Engineer: The target is a cupin type-2 domain-containing protein from Planctomycetota, possibly just one domain of it, and the binder is a nanobody.

Target sequence: MTSPEKVLIIDLNEKPENQRILAGRPQTCGMRSGRVYLAPGKSCGQHSTKDCEELLVFLSGSGELLIGEEDVYQVGQGKVTYIPPQTAHDVSNTGIEPLIYVYCVAPVADDMGE

Starting nanobody: QVQLQESGGGLVQAGGSLRLSCAVSGISVSLVVVYWYRQAPGKQRELVAIILRDGEANYADSAKGRFTISRDNTKNTVYLQMDNLKPEDTAVYYCNARYFYSEYWGQGTQVTVSS

Modelled complex:
């Protein structure tokens, strides 16, 4: 079990590709983060937050956040979204421009189960 | 099951028009986001137009002013009206529909524009 060694300052790049920001342990106490670049018509693919909570910060573009089995939310530049644990979700670029956002994913505080 | 079938492609002279159809079966077209893509030989597939669930349309720069995407809910069909066609529009055109986490593709229809 390791703690972070220091403050990290990381520049976001502007390339048409994904960027890893925080890799999780041992670099952090568990938080992972990245910059996602979605070309028009692309999606991340369905996945679950599982034992984590997730924050998305949308930097540019427009698209949809799909939650669970039926919920569709419009997202894009200027939106911040919180996704609780145990939540199936996907992000889809339904616009004509790149959809760019930062995700932050952290383990929930009481995930020390038996 | 959900299926998409394109039609309406063919050979046309430059300056002409074609209307492509994407017939959707197995799901209401009003529940999906529909994309038109095209792929010319030796090139990557590129987005042409999008029609959202609410009927709003988005167009790539290459299509703006010349192409119109539309939807007919009674026929469960999405159309791509292509006007003022140019030789560089020659490609296989594909429709793609997204329903929540699922994605469906048609088989494609060839559009050939001669000068």
């Amino acid at each position: 079990m390791t703690s972070p060694e220091k403050v990290l300052i990381i520049d976001l790049n502007e390339k048409p590709e994904n960027q890893r920001i925080l890799a999780g342990r041992p670099q952090t106490c568990g938080m992972r983060s990245g910059r996602v670049y979605l070309a028009p018509g692309k999606s991340c693919g369905q996945h679950s937050t599982k034992d984590c909570e997730e924050l998305l910060v949308f930097l540019s573009g427009s698209g949809e956040l799909l939650i669970g089995e039926e919920d569709v939310y419009q997202v894009g530049q200027g939106k911040v979204t919180y996704i609780p644990p145990q939540t199936a979700h996907d992000v889809s670029n339904t616009g004509i421009e790149p959809l760019i956002y930062v995700y932050c994913v952290a383990p929930v505080a009481d995930d020390m189960g038996e | 099951q959900v299926q998409l079938q394109e039609s309406g492609g063919g050979l046309v002279q430059a300056g002409g028009s074609l209307r492509l159809s994407c017939a959707v079966s197995g799901i209401s077209v009003s529940l999906v986001v529909v994309y038109w893509y095209r792929q010319a030989p030796g090139k990557q597939r590129e987005l042409v137009a999008i029609i959202l669930r609410d009927g709003e349309a988005n167009y790539a720069d290459s299509a703006k002013g010349r192409f119109t995407i539309s939807r007919d809910n009674t026929k469960n069909t999405v159309y791509l009206q292509m006007d003022n066609l140019k030789p560089e529009d020659t490609a296989v055109y594909y429709c793609n529909a997204r329903y929540f986490y699922s994605e469906y593709w048609g088989q494609g229809t060839q559009v050939t524009v001669s000068s």

What is the site like?

Analyst: It combines the target's strands around Glu64, Leu66, Val72 and Asp90 with loops around Gly41, Glu69 and Thr94. Numbering is sequential along each chain, without an antibody scheme. All structures and binding changes here are computed, not measured.

Engineer: The starting design is our template, the running best. The first trial is Tyr99 to Arg in the binder's CDR3, where tyrosine has no steady target contact. How would you classify it?

Analyst: Strongly affinity-reducing, by prediction, with no reliable pose. Contacts don't explain this; the tyrosine may support the loop's shape.

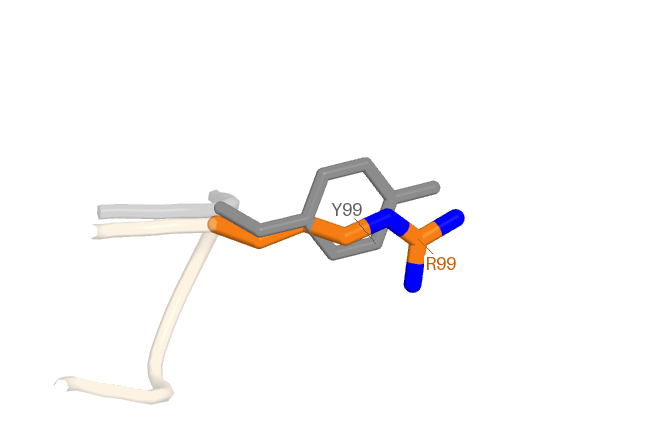
Tyr99 to Arg, with no target residue near enough to draw; close-ups show old side chains gray, new ones orange and target residues blue. Throughout, dashed lines are the polar contacts of just the one model drawn; the text goes by what most predictions agree on, which may be fewer bonds.

Engineer: In CDR3, Arg98 hydrogen-bonds to the backbone of the target's Gly41. Tyr101 packs against the target's Gln46, Leu66, Gly68, His89 and Asp90, and bonds to the Gly68 and Ala88 backbones. What happens with Arg98 to Gln and Tyr101 to Arg?

Analyst: Predicted binding deteriorates sharply, and placement becomes uncertain. Glutamine may fall short, or arginine may fit the ring's space poorly.

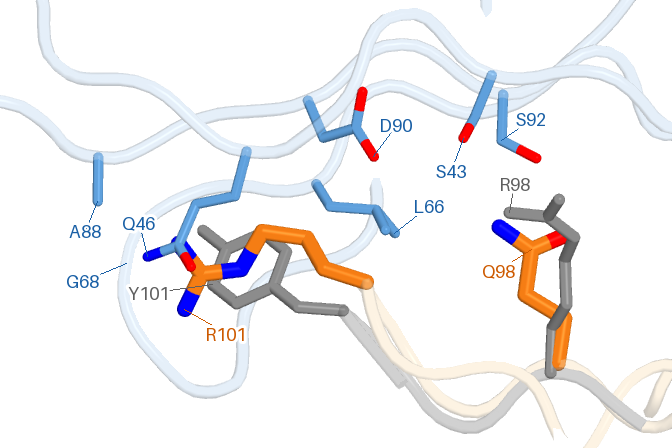
Arg98 to Gln and Tyr101 to Arg, overlaid near target Ser43, Gln46 and Asp90.

Engineer: In CDR2, Arg53 forms a salt bridge with the target's Glu64, and Tyr59 grazes its Ile96. What do Arg53 to Lys, Tyr59 to Phe and Arg98 to Ser do to affinity?

Analyst: They lower it greatly in the prediction, leaving no dependable pose. Lysine keeps the charge, but serine probably cannot reach Gly41. Blame can't be separated.

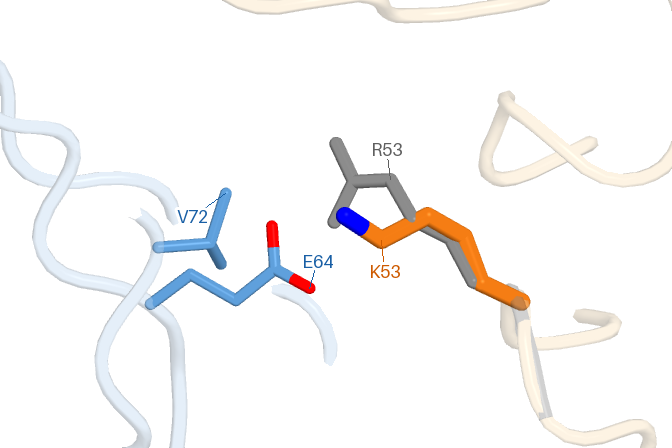
Arg53 to Lys, overlaid near target Glu64 and Val72.

Engineer: The binder's Phe100, in CDR3, lies along the target from Leu66 through Val72. Does combining Phe100 to Tyr, Tyr101 to Phe and Arg53 to Lys lose affinity?

Analyst: Yes, a large loss is predicted, without a settled pose. Removing Tyr101's hydroxyl may cost backbone bonds, while adding one at 100 may crowd the site.

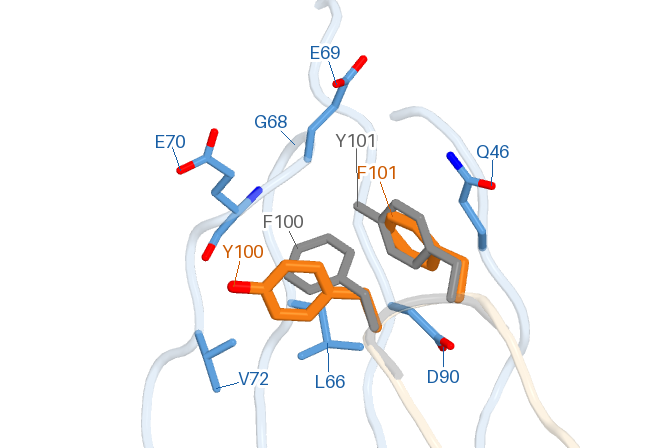
Phe100 to Tyr and Tyr101 to Phe, overlaid near target Leu66, Gly68 and Glu69.

Engineer: Leu52 in CDR2 rests against the target's Thr94. Say what Leu52 to Gln does to the interaction.

Analyst: It loosens the modelled interaction. Glutamine hydrogen-bonds to Thr94's side chain and backbone, and the binder's Ile50 gains contact with the target's Ile96. Those bonds may not repay the cost of stripping water from an amide and losing leucine's packing.

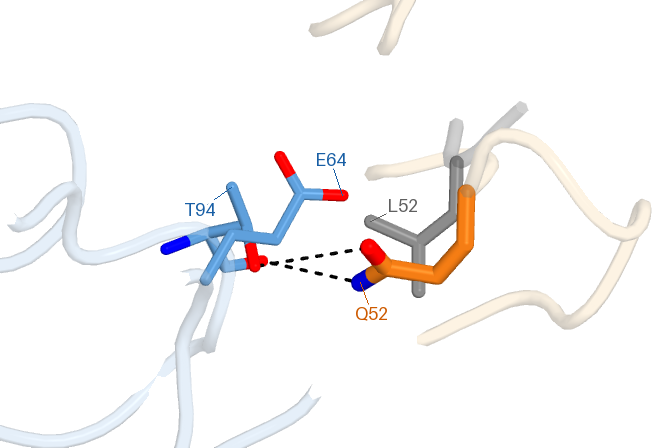
Leu52 to Gln beside target Glu64 and Thr94.

Engineer: Val33 in CDR1 also packs against Thr94. How would you classify Val33 to His?

Analyst: Affinity-enhancing, by prediction, so it becomes the template. Histidine packs against the target's Glu64 and hydrogen-bonds to it, plausibly giving that carboxylate a well-placed partner. Elsewhere, Ile50 gains the target's Ile96 and Phe100 loses its Ile67.

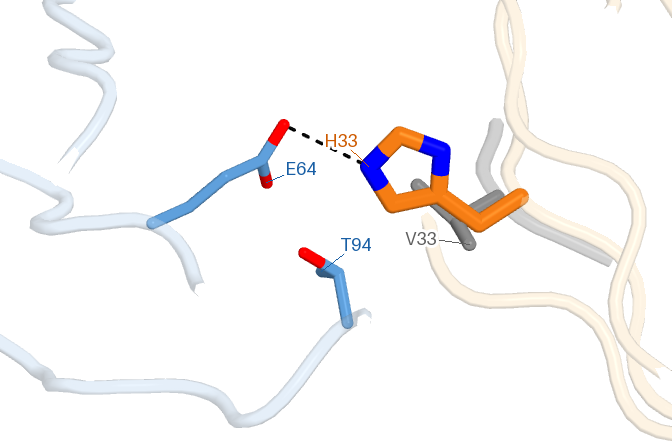
Val33 to His beside target Glu64 and Thr94.

Engineer: What happens with His33 to Asn and Phe100 to Gly, changing that Glu64 partner and the ring along Leu66 to Val72?

Analyst: Binding is expected to deteriorate badly. Asparagine keeps the Glu64 bond without the packing, and glycine only brushes Leu66 and Glu69. The binder's Leu47 and Ile50 also lose Ile96, and Ile50 loses Gly95. Losing both rings probably unseats the wider interface.

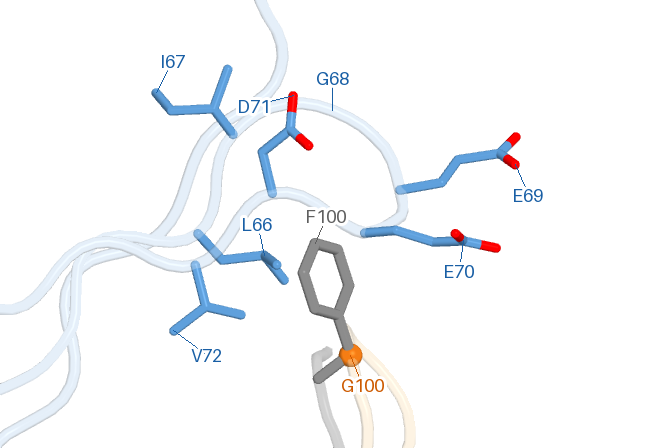
Phe100 to Gly beside the target's Leu66 to Val72 stretch.

Engineer: In CDR1, Ser28 has no steady contact and Tyr35 packs against the target's Gly41. What do Ser28 to Ile and Tyr35 to Phe do to affinity?

Analyst: They raise predicted affinity, and both enter the template. Ile28 makes no lasting contact, and Phe35 still meets Gly41. Shedding a poorly satisfied hydroxyl might help, but the contacts single out neither replacement.

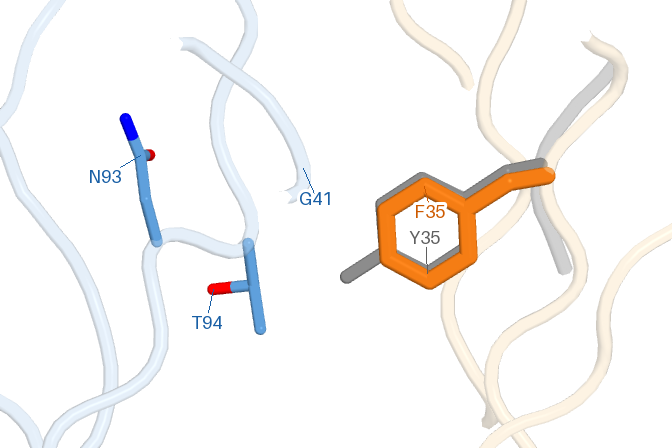
Tyr35 to Phe beside target Gly41, Asn93 and Thr94.

Engineer: His33 holds Glu64, Phe35 meets Gly41, and CDR2's Glu56 has no steady partner. Do His33 to Arg, Phe35 to Tyr and Glu56 to Lys together lose affinity?

Analyst: Yes, heavily in the prediction, with no trustworthy pose. Tyrosine was accommodated before, so arginine is one suspect: its charge suits Glu64, but its length may not.

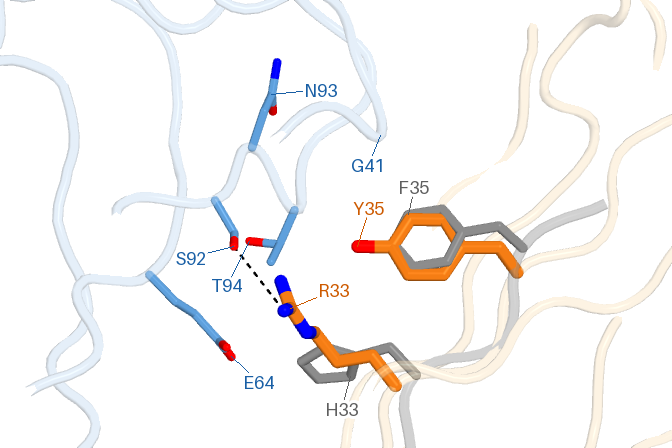
His33 to Arg and Phe35 to Tyr near target Gly41 and Glu64.

Engineer: Asn58 in CDR2 skims the target's Ile96. Arg98 now also packs against Gly41 and bonds to Ser92, while Phe100 still covers Leu66 and its neighbours. Say what Asn58 to Trp, Arg98 to Tyr and Phe100 to Asn do.

Analyst: They loosen the computed interaction drastically, and no clear pose emerges. Disturbing both CDR3 contacts seems sufficient, though tryptophan's bulk could contribute.

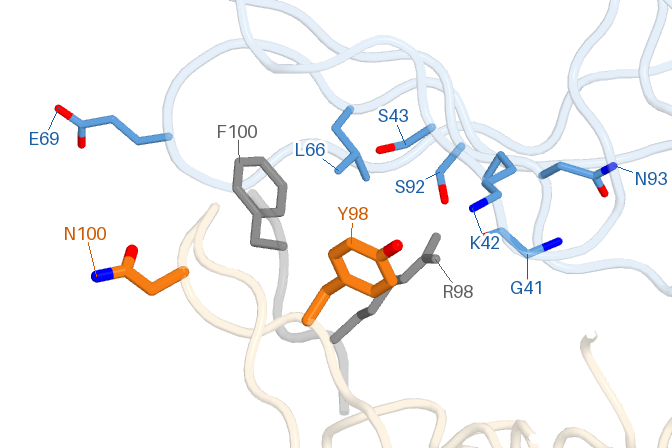
Arg98 to Tyr and Phe100 to Asn, overlaid near target Gly41, Leu66 and Ser92.

Engineer: Phe35 meets Gly41, CDR2's Ile50 packs against Gly95 and Ile96, and Tyr101 sits by Asp90. Classify Phe35 to Trp, Ile50 to Thr and Tyr101 to Glu.

Analyst: Strongly affinity-reducing, as modelled, with placement unresolved. Glutamate may be repelled by the target's Asp90, threonine offers less nonpolar surface, and tryptophan may crowd. Any could matter.

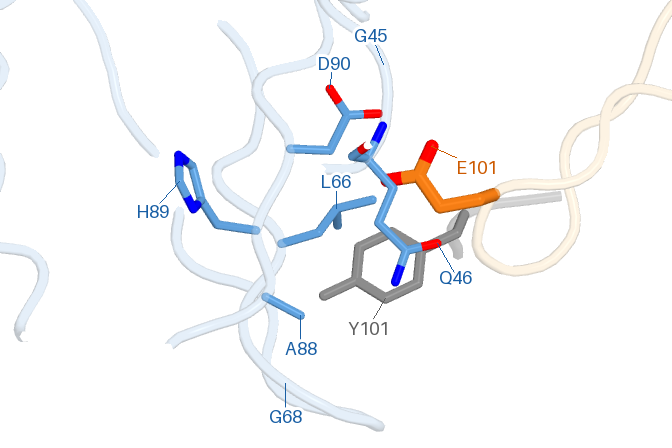
Tyr101 to Glu, overlaid near target Gln46, His89 and Asp90.

Engineer: What happens with Tyr59 to Phe, at the fringe of Ile96, and Arg98 to His, at the Gly41 and Ser92 contacts?

Analyst: Predicted binding deteriorates steeply, without a convincing pose. Histidine probably lacks arginine's reach, although Phe59 isn't cleared.

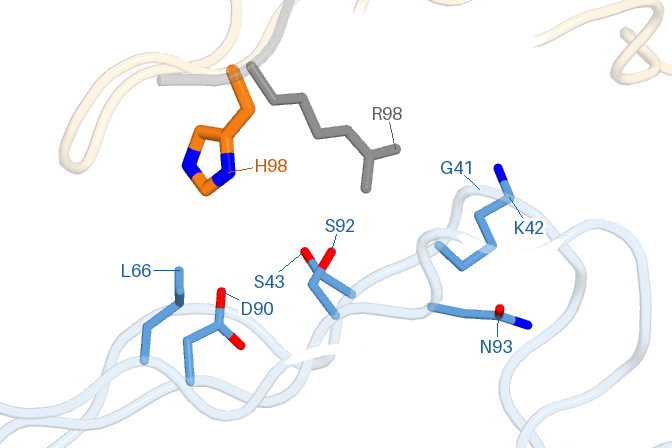
Arg98 to His, overlaid near target Gly41, Ser43 and Ser92.

Engineer: CDR1's Val32 and CDR2's Glu56 and Ala57 have no steady target contacts. What do Val32 to Leu, Glu56 to Lys and Ala57 to Ile do to affinity?

Analyst: They raise it, according to the prediction, and all join the template. None gains a steady contact itself, but Leu52 regains packing against Thr94, and Arg98 bonds to the target's Ser43. The loops may settle differently, or the charge reversal may suit this acidic site; individual credit is unknown.

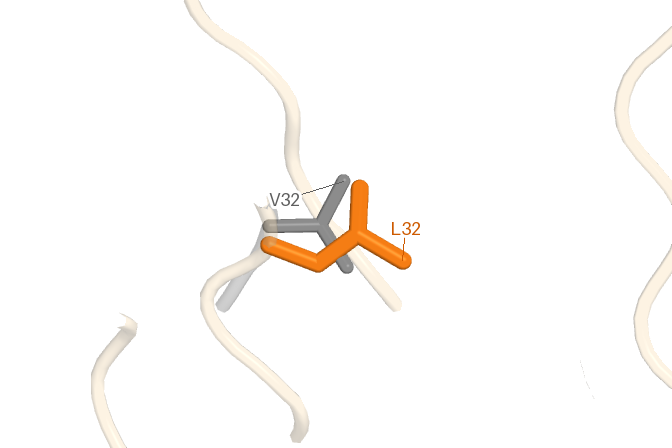
Val32 to Leu, with no target residue near enough to draw.

Engineer: Phe100 packs against Leu66 and Gly68 through Val72. Does Phe100 to Asn alone lose affinity?

Analyst: Yes, the predicted loss is large. Asparagine makes a hydrogen bond to the target's Glu69 backbone, which apparently cannot replace the ring's broad packing.

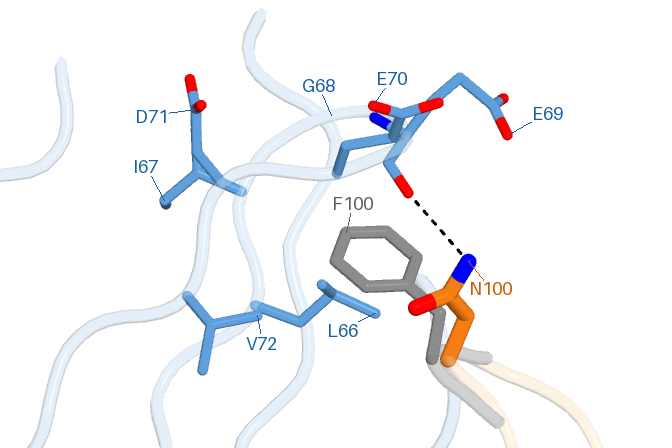
Phe100 to Asn beside the target's Leu66 to Val72 stretch.

Engineer: Say what Phe35 to Val, Ile50 to Thr and Phe100 to Tyr do, given the old contacts at Gly41, Ile96 and Leu66 respectively.

Analyst: They loosen the predicted interaction severely, leaving the pose doubtful. The smaller side chains may open gaps, and tyrosine's hydroxyl may not fit, but nothing isolates a cause.

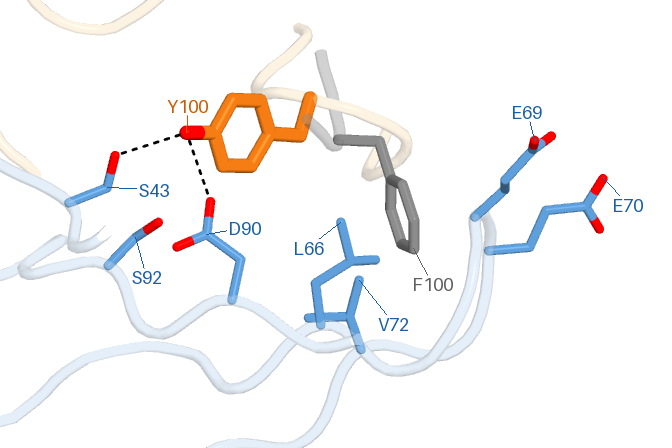
Phe100 to Tyr near target Leu66, Glu69 and Val72.

Engineer: In this template, Arg53 only brushes the target's Val72. Classify Arg53 to Ile.

Analyst: Strongly affinity-reducing in the prediction, with no secure pose. So faint a contact doesn't explain that. Arginine's charge may attract the nearby acidic residues, or a branched side chain may disturb CDR2.

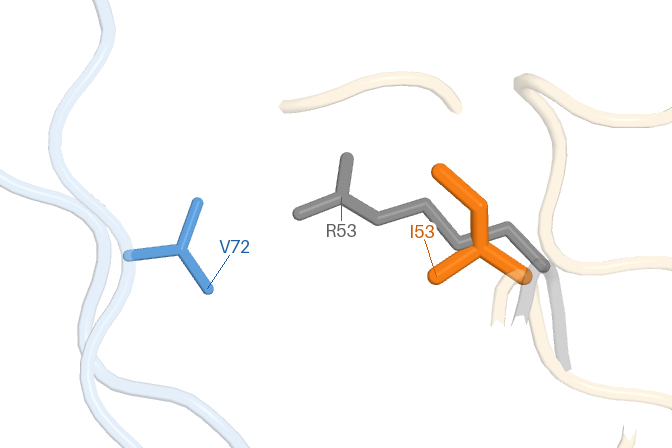
Arg53 to Ile, overlaid near target Val72.

Engineer: Tyr101 keeps its packing from Gln46 to Asp90 and its Gly68 backbone bond. What happens with Tyr101 to His?

Analyst: Binding is predicted to deteriorate greatly. Histidine retains that bond, packs against Gln46 and Leu66, and adds a bond to Gln46. However, packing against Gly68, His89 and Asp90 disappears, and Phe100 loses Gly68, Glu69 and Asp71. The larger ring probably braces its neighbour too.

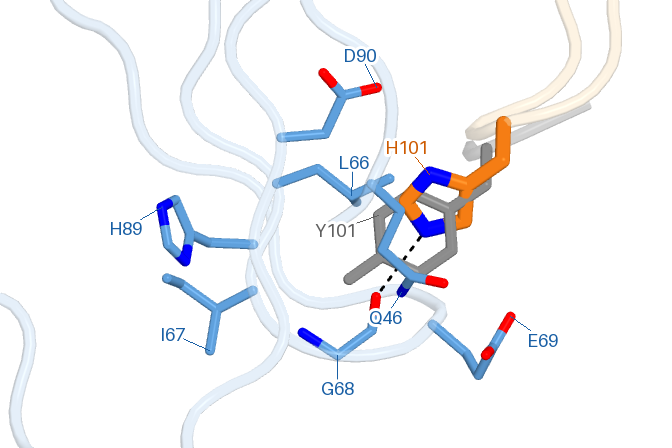
Tyr101 to His beside target Gln46, Leu66, Gly68 and Asp90.

Engineer: What do Phe35 to His, against Gly41, and Arg53 to Phe, just touching Val72, do to affinity?

Analyst: They lower computed affinity sharply, and no firm pose remains. Losing the charge at 53 may hurt again, as may a more polar ring at 35.

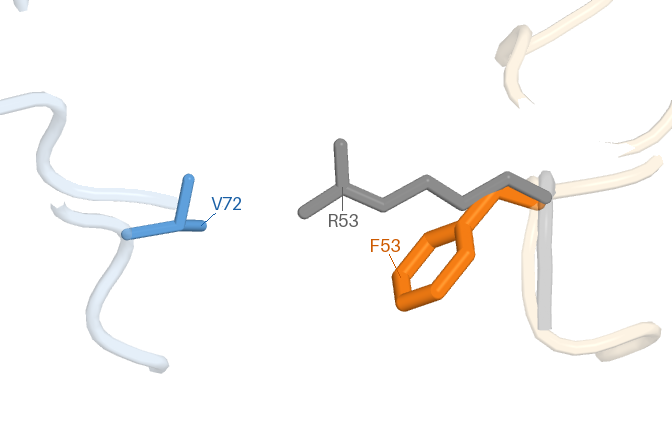
Arg53 to Phe, overlaid near target Val72.

Engineer: Arg98 bonds to Gly41 and Ser43, and Phe100 spans Leu66 to Val72. Do Arg98 to Asn and Phe100 to His lose affinity?

Analyst: Yes, a large drop is predicted, with uncertain placement. Asparagine is likely too short, and histidine may be too small and polar.

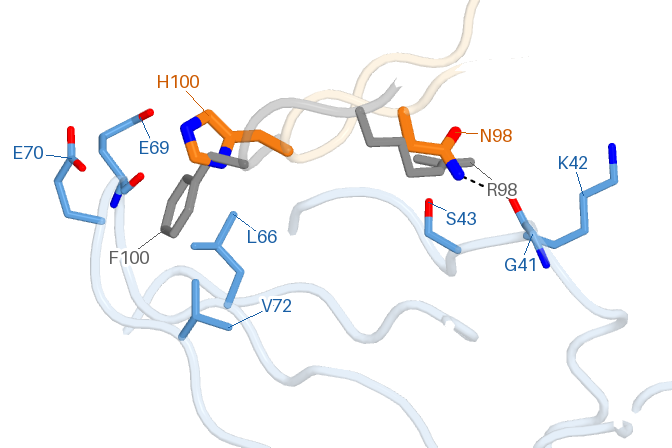
Arg98 to Asn and Phe100 to His near target Gly41, Ser43 and Leu66.

Engineer: Which design is best overall?

Analyst: The template carrying Ser28 to Ile, Val32 to Leu, Val33 to His, Tyr35 to Phe, Glu56 to Lys and Ala57 to Ile. It is predicted to bind far better than the start, with moderate confidence in the interface.

Final sequence: QVQLQESGGGLVQAGGSLRLSCAVSGIIVSLLHVFWYRQAPGKQRELVAIILRDGKINYADSAKGRFTISRDNTKNTVYLQMDNLKPEDTAVYYCNARYFYSEYWGQGTQVTVSS

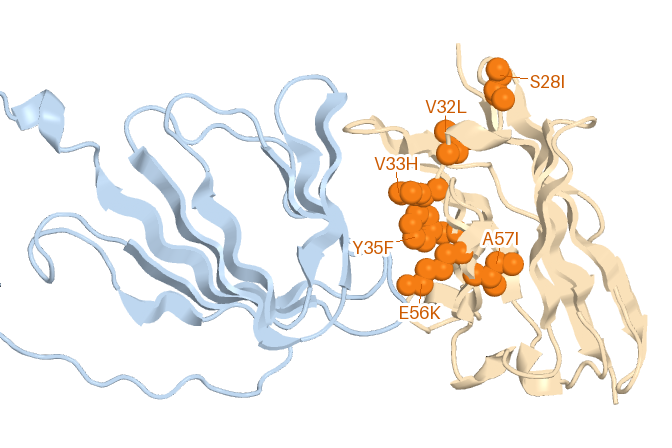
The final complex, with target pale blue, binder pale orange and changed side chains as orange spheres.

Engineer: What does this target want from a binder?

Analyst: The predictions favor broad aromatic packing around the target's Leu66 and Gly68, from the binder's Phe100 and Tyr101. They favor histidine at 33 against Glu64, and a long hydrogen-bond donor, Arg98, reaching Gly41 and Ser43, though Arg98 is never replaced alone. The target's Gly41 and its Thr94 to Ile96 loop appear to suit nonpolar side chains: Phe35, Leu47, Ile50 and Leu52, with Asn58 and Ala60 also meeting Ile96.

They also favor keeping Tyr99 and Arg53 despite little direct contact. What they disfavor is shrinking the CDR3 rings, or trading packing for hydrogen bonds at 52, 100 or 101.